The starting design was an antibody Fv, a paired heavy and light variable domain, set against a bacterial repeat domain-containing protein from a Deltaproteobacteria bacterium.

Target sequence: MVVSITVIGAGAVRVPALNSTCHGSCSFPVAPGSIIRLDVADDVPTSFAGWSGACAGTGVCDLVVRERVSVAATFAPSPNG

Starting heavy and light chains: VH: QVQLVQSGAEVKKPGSSVKVSCKASGGTFDNYLISWVRQAPGQGLEWMGWIVPIVGKTNYAQKFQGRVIITADESSNTAYMELNSLKSEDTAVYYCAKDLDNNNPDDPASSTNAFAIWGQGTMVTVSS VL: DIVLTQTPLSLPVSLGDQASISCRSSQSLLLKGWGNFLHWYLQKPGQSPKLLIYKASNRASGVPDRFSGSGSGTDFTLKISRVEAEDLGVYFCSQDYNVFSYTFGAGTKLELK

This is the structural model for those sequences.
Amino acid sequence: MVVSITVIGAGAVRVPALNSTCHGSCSFPVAPGSIIRLDVADDVPTSFAGWSGACAGTGVCDLVVRERVSVAATFAPSPNG
Amino acid sequence: QVQLVQSGAEVKKPGSSVKVSCKASGGTFDNYLISWVRQAPGQGLEWMGWIVPIVGKTNYAQKFQGRVIITADESSNTAYMELNSLKSEDTAVYYCAKDLDNNNPDDPASSTNAFAIWGQGTMVTVSS
Amino acid sequence: DIVLTQTPLSLPVSLGDQASISCRSSQSLLLKGWGNFLHWYLQKPGQSPKLLIYKASNRASGVPDRFSGSGSGTDFTLKISRVEAEDLGVYFCSQDYNVFSYTFGAGTKLELK
């Protein structure tokens, strides 16, 4: 199965289980039923504006991959910057 | 190389709506962002909004909020832009554009949403 | 919105001249470690825009090395070392620093004297 990630803006998504980081468009093949955490990289210069697709909100994104999964992460300059 | 092919020119009356299509071919319609940009005759470029087709996430320029609807059909590699309540000042060439495919984990400084590939444009004329 | 101001709006040249086009941003487009979120496009007569330079100084694929971009923060420059006929058209700068509001400069028309 495939986890597809799209990063919008200056930011990154970490995939700790794979020791991988995504700065743009990326895909990861995983075994069906895999439990995958997506996290925001902590050294990005922007504010995380949230998840879209298989995750929502601004918290941690946890996935059980039973089928193809698509997630987008949006980063924008800080509102106070 | 991905190509973006748009639907043909349209002539519309004020108060009506238009829906322009943008089909991607020659590559995968996976993890990329599609923007719509318009250009009135003799004028500059104006961004209208974007969509991430694989998740359906949209964002609209404030000027067009409430009048524009951007959608995508991932299975056919086609994005759509619908502009409602047309006025004569909406007469323009409408472009779709795909962002730069630049996921390089070794070079985050190359990450950008610059418009790397543009459709041929669709002339929409709004007249009585 | 981030305002991009291009100067000049019209640039008459002879073939073989060096040309220089300025783009000034109402706020810094630099994110430390990520570069400058300023891009340049050329729109030839009757054609769609084409990406020339991304992130202030990186040439897009297939763009001749006579095109160069420079600058940082708020002030950016596009240079053409030797203008050729195929370089004529309108040059736009743009920013994607704010992903919720992409903006363009008004354009600079490069034309023969």
């Amino acid at each position: 199965m495939v986890v597809s990630i799209t990063v919008i803006g200056a930011g990154a998504v970490r995939v700790p289980a794979l020791n991988s980081t995504c700065h743009g468009s990326c895909s990861f093949p995983v075994a069906p039923g895999s439990i995958i955490r997506l996290d925001v990289a902590d050294d990005v210069p922007t504010s995380f504006a949230g998840w879209s697709g298989a995750c929502a909100g601004t918290g941690v994104c946890d996935l059980v991959v039973r089928e193809r999964v698509s997630v987008a992460a949006t980063f924008a300059p800080s509102p106070n910057g | 190389q991905v190509q973006l092919v748009q639907s043909g020119a349209e002539v519309k009356k004020p108060g009506s709506s238009v829906k322009v299509s943008c089909k991607a071919s020659g590559g995968t319609f996976d993890n990329y962002l599609i923007s719509w940009v318009r250009q009135a005759p003799g004028q500059g470029l104006e961004w209208m909004g974007w969509i991430v087709p694989i998740v359906g996430k949209t964002n609209y320029a404030q000027k067009f909020q409430g009048r524009v609807i951007i959608t995508a059909d991932e299975s056919s590699n086609t994005a759509y832009m619908e502009l409602n309540s047309l006025k004569s000042e909406d007469t323009a060439v409408y472009y779709c554009a795909k962002d730069l495919d630049n996921n390089n984990p070794d070079d985050p400084a190359s990450s950008t949403n610059a418009f790397a590939i543009w459709g041929q444009g669709t002339m929409v004329t709004v007249s009585s | 919105d981030i305002v991009l101001t291009q100067t000049p709006l019209s640039l008459p040249v002879s073939l073989g001249d060096q040309a220089s086009i300025s783009c000034r941003s109402s706020q810094s487009l630099l994110l430390k470690g990520w570069g400058n979120f300023l891009h340049w496009y050329l729109q030839k007569p009757g054609q769609s825009p084409k990406l020339l330079i991304y992130k202030a100084s990186n040439r897009a694929s297939g763009v001749p090395d006579r095109f160069s971009g420079s600058g940082s923060g708020t002030d950016f420059t596009l240079k053409i070392s030797r203008v050729e006929a195929e370089d004529l058209g309108v040059y736009f700068c743009s920013q994607d620093y704010n992903v919720f509001s992409y903006t363009f400069g008004a354009g600079t028309k490069l034309e023969l004297k």

Numbering runs sequentially along each chain, not by an antibody scheme. Binder residues are labelled heavy or light, and all others belong to the target. Every structure and binding effect described here came from evaluating computer-modelled interfaces, and none was measured.

At the center, heavy Leu33, Trp50 and Val52 joined light Val99 around the target's Ile8. Heavy Ile54, Val55 and Lys57 covered the surface around Ser52 and Ser70, while heavy Asp30 formed a salt bridge with Arg68. The heavy CDR3 loop hydrogen-bonded to the backbone at Gly9 and from His23 to Ser25. The light CDR1 lay over Ala10 and Pro45, and the light CDR3 reached Thr74, Ala76 and Pro77. Each step was made on the baseline, the best design up to that point.

The first step, heavy asparagine 31 to histidine, left predicted affinity about the same. Asparagine had hydrogen-bonded to Ser27 and, through its backbone, to Ser25. Histidine made neither bond and rested against Ser4 and Ser25, while heavy Asn113 lost its bond to Gly9. The new packing may have offset these losses.

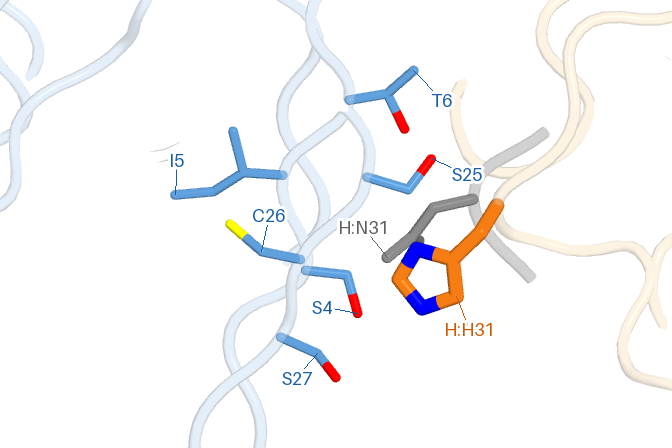
Heavy asparagine 31 to histidine near Ser4, Ser25 and Ser27, with the old side chain gray, the new one orange and the target's residues blue. Dashes in these pictures mark polar contacts in a single prediction; the text counts only contacts that most of the models share.

Heavy aspartate 30 to glutamate scored level with the baseline. The longer side chain kept the charge but gave up the Arg68 salt bridge and found no stable partner, suggesting that this ion pair contributed little.

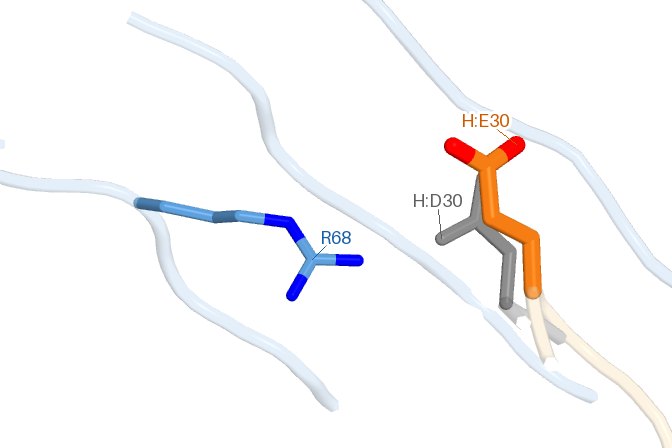
Heavy aspartate 30 to glutamate, shown with Arg68.

Changing heavy asparagine 31 to tyrosine had no clear effect on predicted binding. Its backbone bonded to Thr6 instead of Ser25, although it still leaned on Ser25, now alongside heavy Tyr32. The Ser27 bond, the Arg68 salt bridge and the bond from heavy Asn113 to Gly9 all disappeared, so this polar network seemed able to rearrange cheaply.

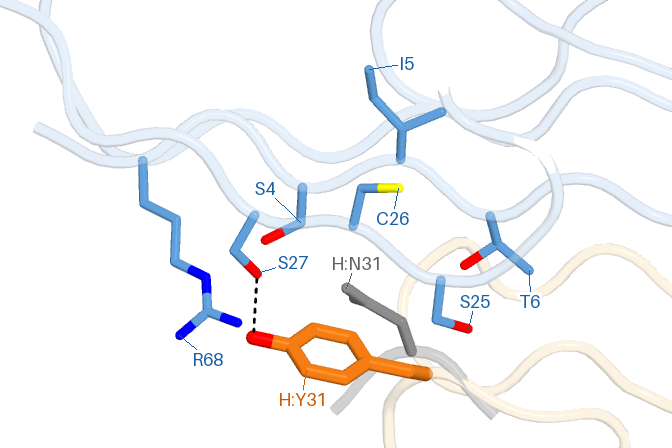
Heavy asparagine 31 to tyrosine, with Thr6, Ser25, Ser27 and Arg68.

Light valine 99 to leucine was predicted to impair binding and was dropped. Valine had sat against Ile8, but the leucine variant could not be placed reliably on the target. Leucine branches farther from the backbone and may have fitted poorly, though there were no dependable contacts to confirm this.

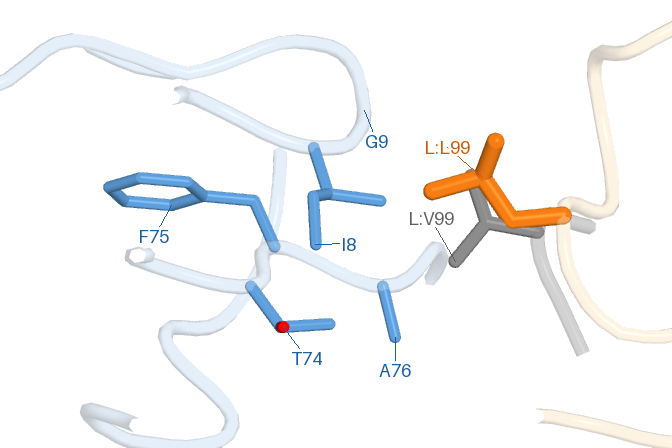
Light valine 99 to leucine, near Ile8, Thr74 and Ala76.

With light valine 99 to isoleucine, predicted affinity was essentially unchanged. Isoleucine, which branches close to the backbone as valine does, kept the Ile8 contact. Heavy Leu33 lost touch with Ile8 and heavy Asn113 with Gly9, while heavy Asn31 gained a backbone bond to Thr6. Shape appeared to matter more than size, since leucine and isoleucine are isomers.

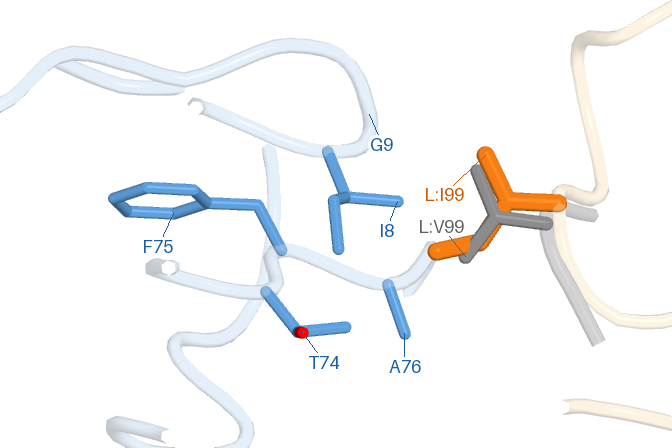
Light valine 99 to isoleucine, beside Ile8 and Gly9.

The next step combined heavy valine 55 to leucine, asparagine 103 to tyrosine and proline 105 to glutamine, and scored about even with the baseline. Heavy Leu55 stayed on Ser52, Gly53 and Ser70 but exchanged Val71 for Ala72. Heavy Tyr103 traded asparagine's bonds to the His23–Ser25 backbone for packing against Cys26, and heavy Gln105 bonded backbone to backbone with His23, which proline had only grazed. Gains and losses may have cancelled.

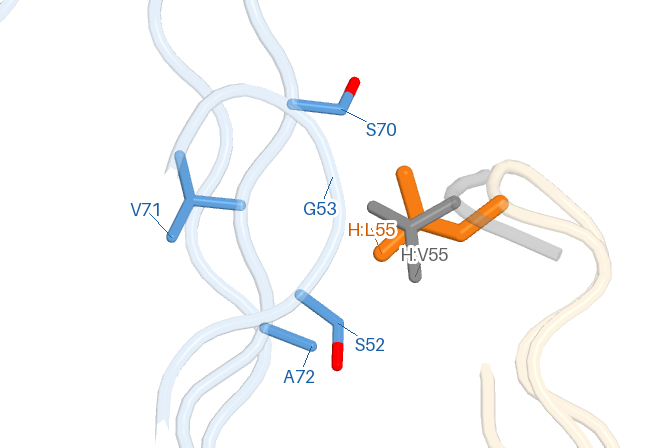
Heavy valine 55 to leucine, with Ser52, Gly53, Ser70, Val71 and Ala72.

Heavy asparagine 104 to arginine made no appreciable difference to predicted binding. Both residues only skimmed His23, and the added positive charge found no partner.

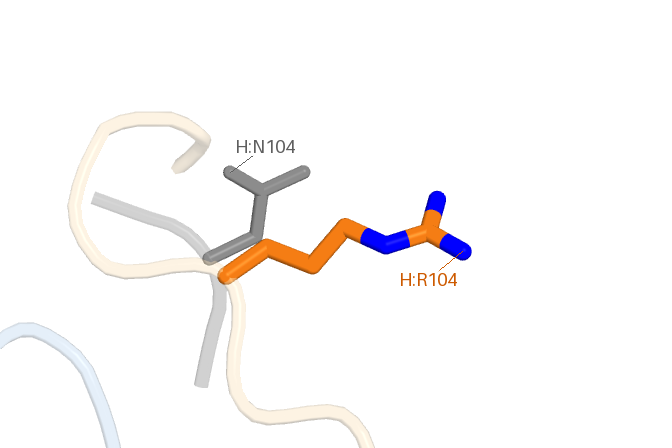
Heavy asparagine 104 to arginine, with no target residue close enough to be drawn.

Predicted affinity held steady for heavy proline 108 to tyrosine. The ring kept proline's contact with His23 and extended to Ala12, while heavy Asn104 and Ser111 gained hydrogen bonds to His23. The contacts did not explain why these additions brought no benefit.

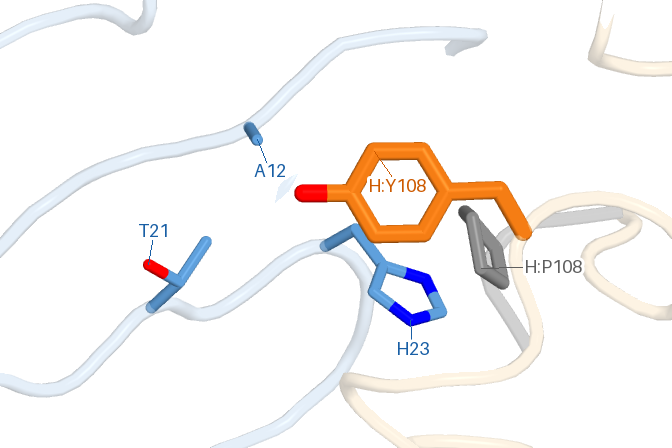
Heavy proline 108 to tyrosine, near Ala12, Thr21 and His23.

Light tryptophan 34 to tyrosine was predicted to improve binding and became the baseline. Tyrosine covered Ala10, Gly11, His23 and Pro45 as tryptophan had, and added a hydrogen bond to His23. Heavy Pro105 gained a backbone bond to His23 and contact with Cys26, and light Leu31 reached Thr46, although heavy Asn113 released Gly9. A smaller ring with a hydroxyl probably suited this partly polar site between loops.

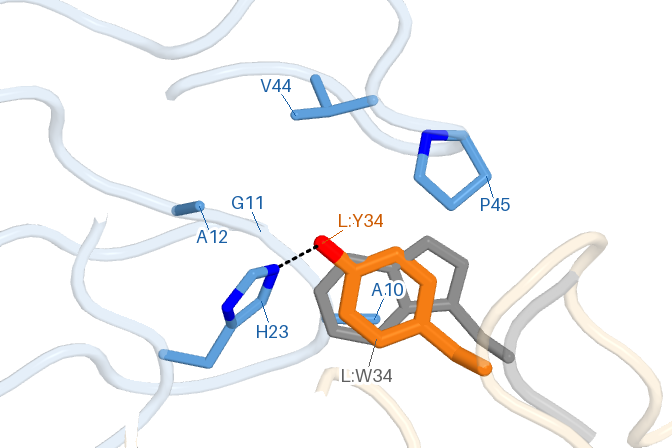
Light tryptophan 34 to tyrosine, among Ala10, Gly11, His23 and Pro45.

Heavy asparagine 31 to arginine scored on a par with the new baseline. Arginine retained the contact and backbone bond with Ser25, added Ser4 and gave up the Ser27 bond. Like histidine and tyrosine, it was accommodated without advantage.

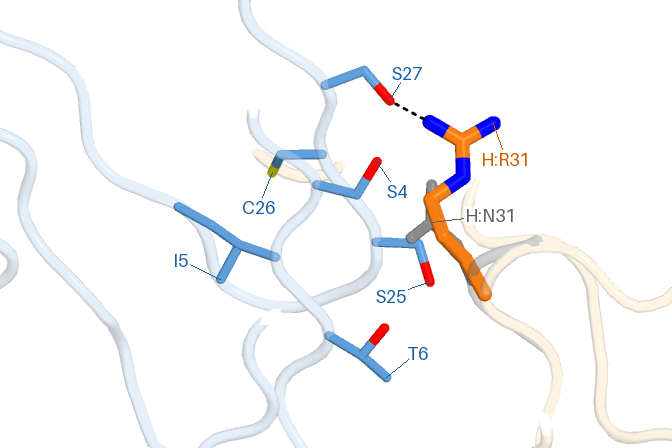
Heavy asparagine 31 to arginine, with Ser4, Ser25 and Ser27.

Heavy aspartate 106 to asparagine was neutral for predicted affinity and was not kept at this step. Charged or uncharged, the residue only brushed Thr21 and His23. Neighboring heavy Pro105 lost its backbone bond to His23 at no evident cost.

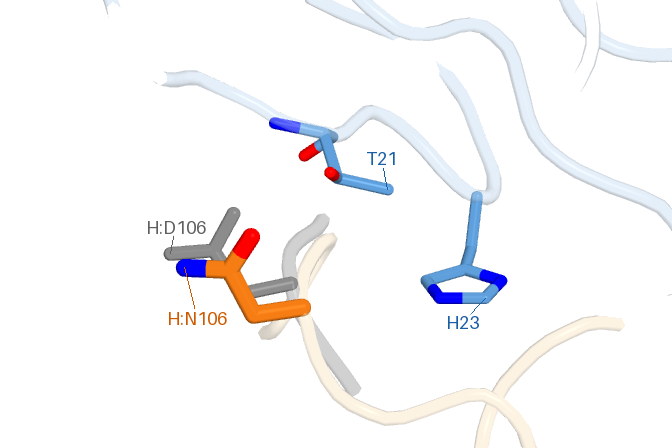
Heavy aspartate 106 to asparagine, near Thr21 and His23.

For light phenylalanine 100 to tryptophan, predicted affinity was higher, and the mutation was carried forward. The larger ring held on to Thr74 and Ala76 and also reached Ala49. Light Val99 gained Ala76, and heavy Asn102 settled against Gly24. The target's small side chains here likely left a shallow surface that a broad indole could cover more fully.

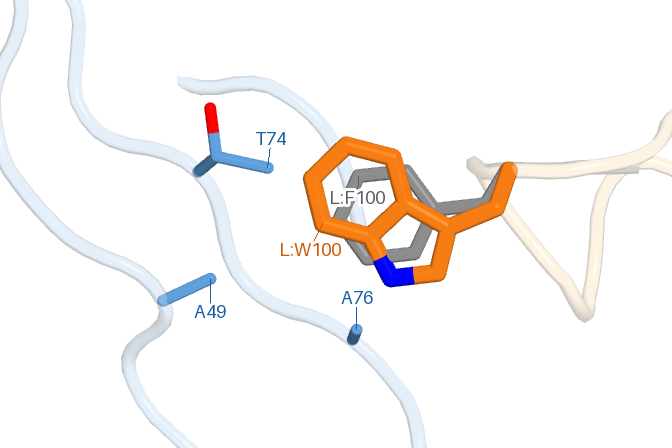
Light phenylalanine 100 to tryptophan, against Ala49, Thr74 and Ala76.

Light leucine 31 to proline scored above the baseline and replaced it. Leucine had touched Pro45 and Thr46, whereas proline touched Ala10 and Pro45. Light Tyr97 picked up Thr46, light Asn98 met Pro77, and heavy Asp30 regained its salt bridge with Arg68. The compact ring may have let both light-chain loops sit more snugly.

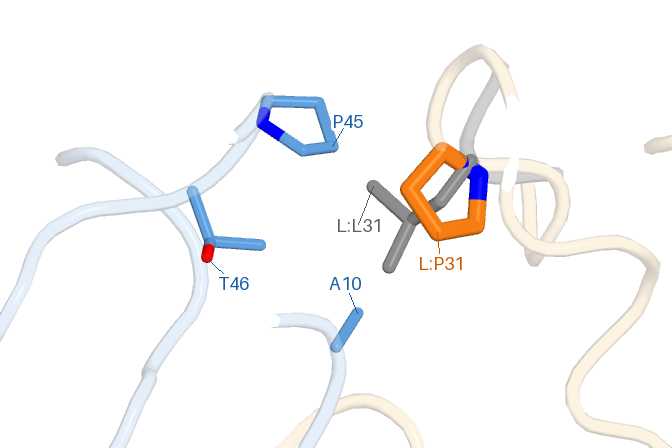
Light leucine 31 to proline, with Ala10, Pro45 and Thr46.

Light valine 99 to proline produced no clear shift in predicted binding. Valine had bridged Ile8 and Ala76, while proline left Ile8 and lay along Thr74, Phe75 and Ala76. One nonpolar contact patch seemed to substitute for another.

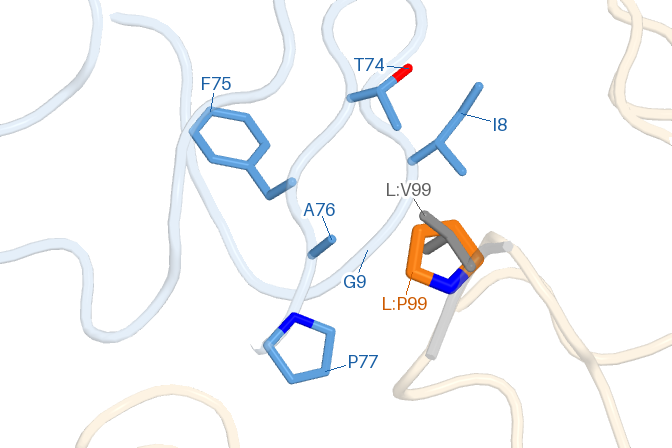
Light valine 99 to proline, near Ile8, Thr74, Phe75 and Ala76.

Light tyrosine 97 to glutamine was predicted to destabilize the complex severely and was rejected. Tyrosine had rested on Thr46 and Pro77, but glutamine hardly reached Pro77. Light Asn98 also lost Pro77, and heavy Leu33 lost Ile8. Aromatic rings stack well against proline, and a flexible amide probably could not provide the same support.

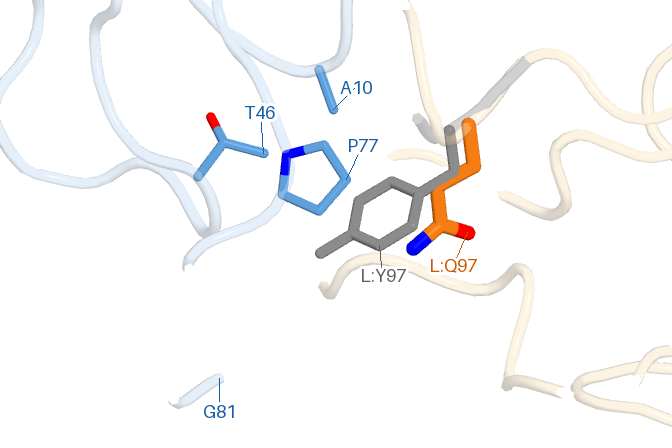
Light tyrosine 97 to glutamine, with Ala10, Thr46 and Pro77.

Together, heavy proline 105 to leucine, heavy aspartate 107 to tryptophan and light tyrosine 97 to leucine scored below the baseline and were discarded. Heavy Leu105 exchanged the His23 backbone bond for packing against Ser20, Cys22, Cys26 and Phe28. Heavy Trp107, like aspartate, scarcely met His23, and light Leu97 only grazed Ala10 and Pro77. Heavy Ser111 lost its bond to His23, and light Tyr34 lost its packing there while gaining a bond to Gly11. Removing the ring of light Tyr97 was a plausible cause, given the glutamine result, but this step did not isolate it.

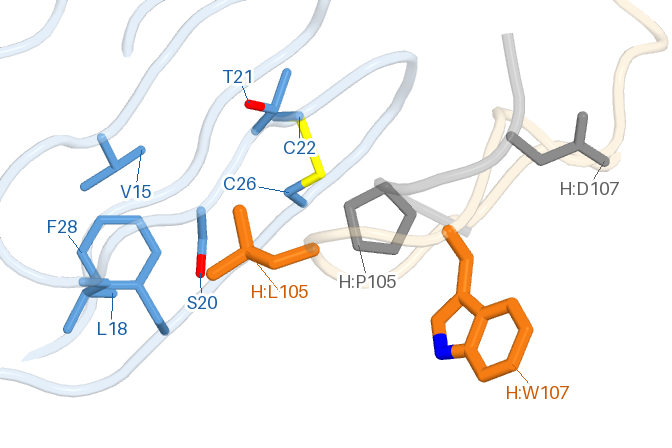
Heavy proline 105 to leucine and aspartate 107 to tryptophan, with Ser20, Cys22, Cys26 and Phe28.

The combination of heavy aspartate 99 to glutamate, heavy aspartate 106 to asparagine and light proline 31 to tyrosine was predicted to stabilize the complex and became the baseline. Light Tyr31 kept proline's Ala10 and Pro45 contacts and took over Thr46 from light Tyr97. Heavy Glu99 just reached Thr6 and Ser25, where aspartate had made no lasting contact, and heavy Asn106 stayed peripheral. Heavy Asn31 left Ser25 and bonded to Ile5, Thr6 and Cys26, while the Arg68 salt bridge vanished. Heavy Asn106 had been neutral alone on an earlier baseline, which pointed toward the other mutations without separating them.

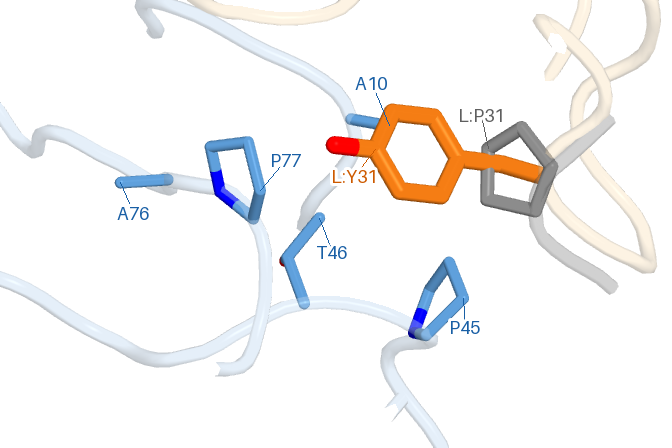
Light proline 31 to tyrosine, with Ala10, Pro45 and Thr46.

Heavy asparagine 102 to aspartate scored much the same as the baseline and was not adopted. The similarly shaped side chain preserved the Gly24 contact and the bond to the Ser25 backbone, and heavy Pro105 also met Gly24. The added charge appeared to matter little.

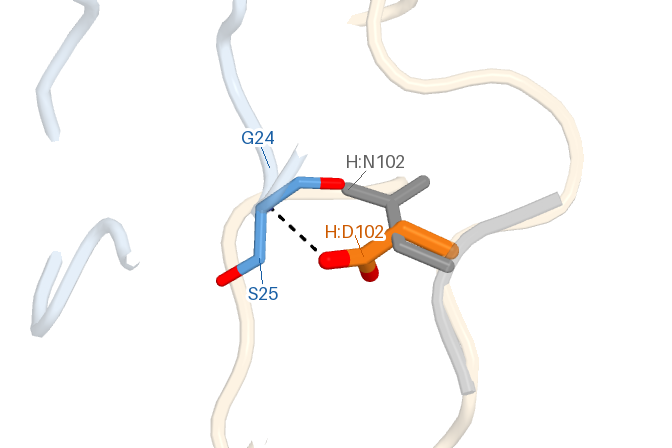
Heavy asparagine 102 to aspartate, beside Gly24 and Ser25.

The best design carried heavy Glu99 and Asn106 with light Tyr31, Tyr34 and Trp100. It scored far above the start, and its interface was modelled with confidence.

Final heavy and light chains: VH: QVQLVQSGAEVKKPGSSVKVSCKASGGTFDNYLISWVRQAPGQGLEWMGWIVPIVGKTNYAQKFQGRVIITADESSNTAYMELNSLKSEDTAVYYCAKELDNNNPNDPASSTNAFAIWGQGTMVTVSS VL: DIVLTQTPLSLPVSLGDQASISCRSSQSLLYKGYGNFLHWYLQKPGQSPKLLIYKASNRASGVPDRFSGSGSGTDFTLKISRVEAEDLGVYFCSQDYNVWSYTFGAGTKLELK

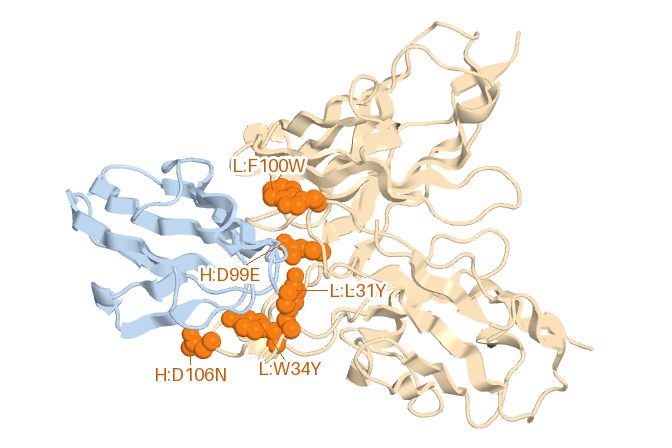
The whole final complex, with the target pale blue, the binder pale orange and the side chains that differ from the start as orange spheres.

Overall, the predictions favored aromatic light-chain residues over the target's alanines and prolines: tyrosine at light 97 against Pro77, tyrosine at light 34 bonding to His23, and tryptophan at light 100 across Ala49, Thr74 and Ala76. Light 31 did better with proline than leucine over Ala10 and Pro45, and tyrosine served there in the best combination. Light 99 accepted valine, isoleucine or proline. Heavy Leu33, Trp50 and Val52 supplied nonpolar cover for Ile8, though they were never varied, and the heavy CDR3 offered hydrogen bonds to the backbone at Gly9, His23 and Ser25.

The predictions argued against leucine at light 99 and, most strongly, against giving up the ring at light 97. They offered no reward for larger side chains at heavy 31, 104 or 108, and the Arg68 salt bridge appeared dispensable.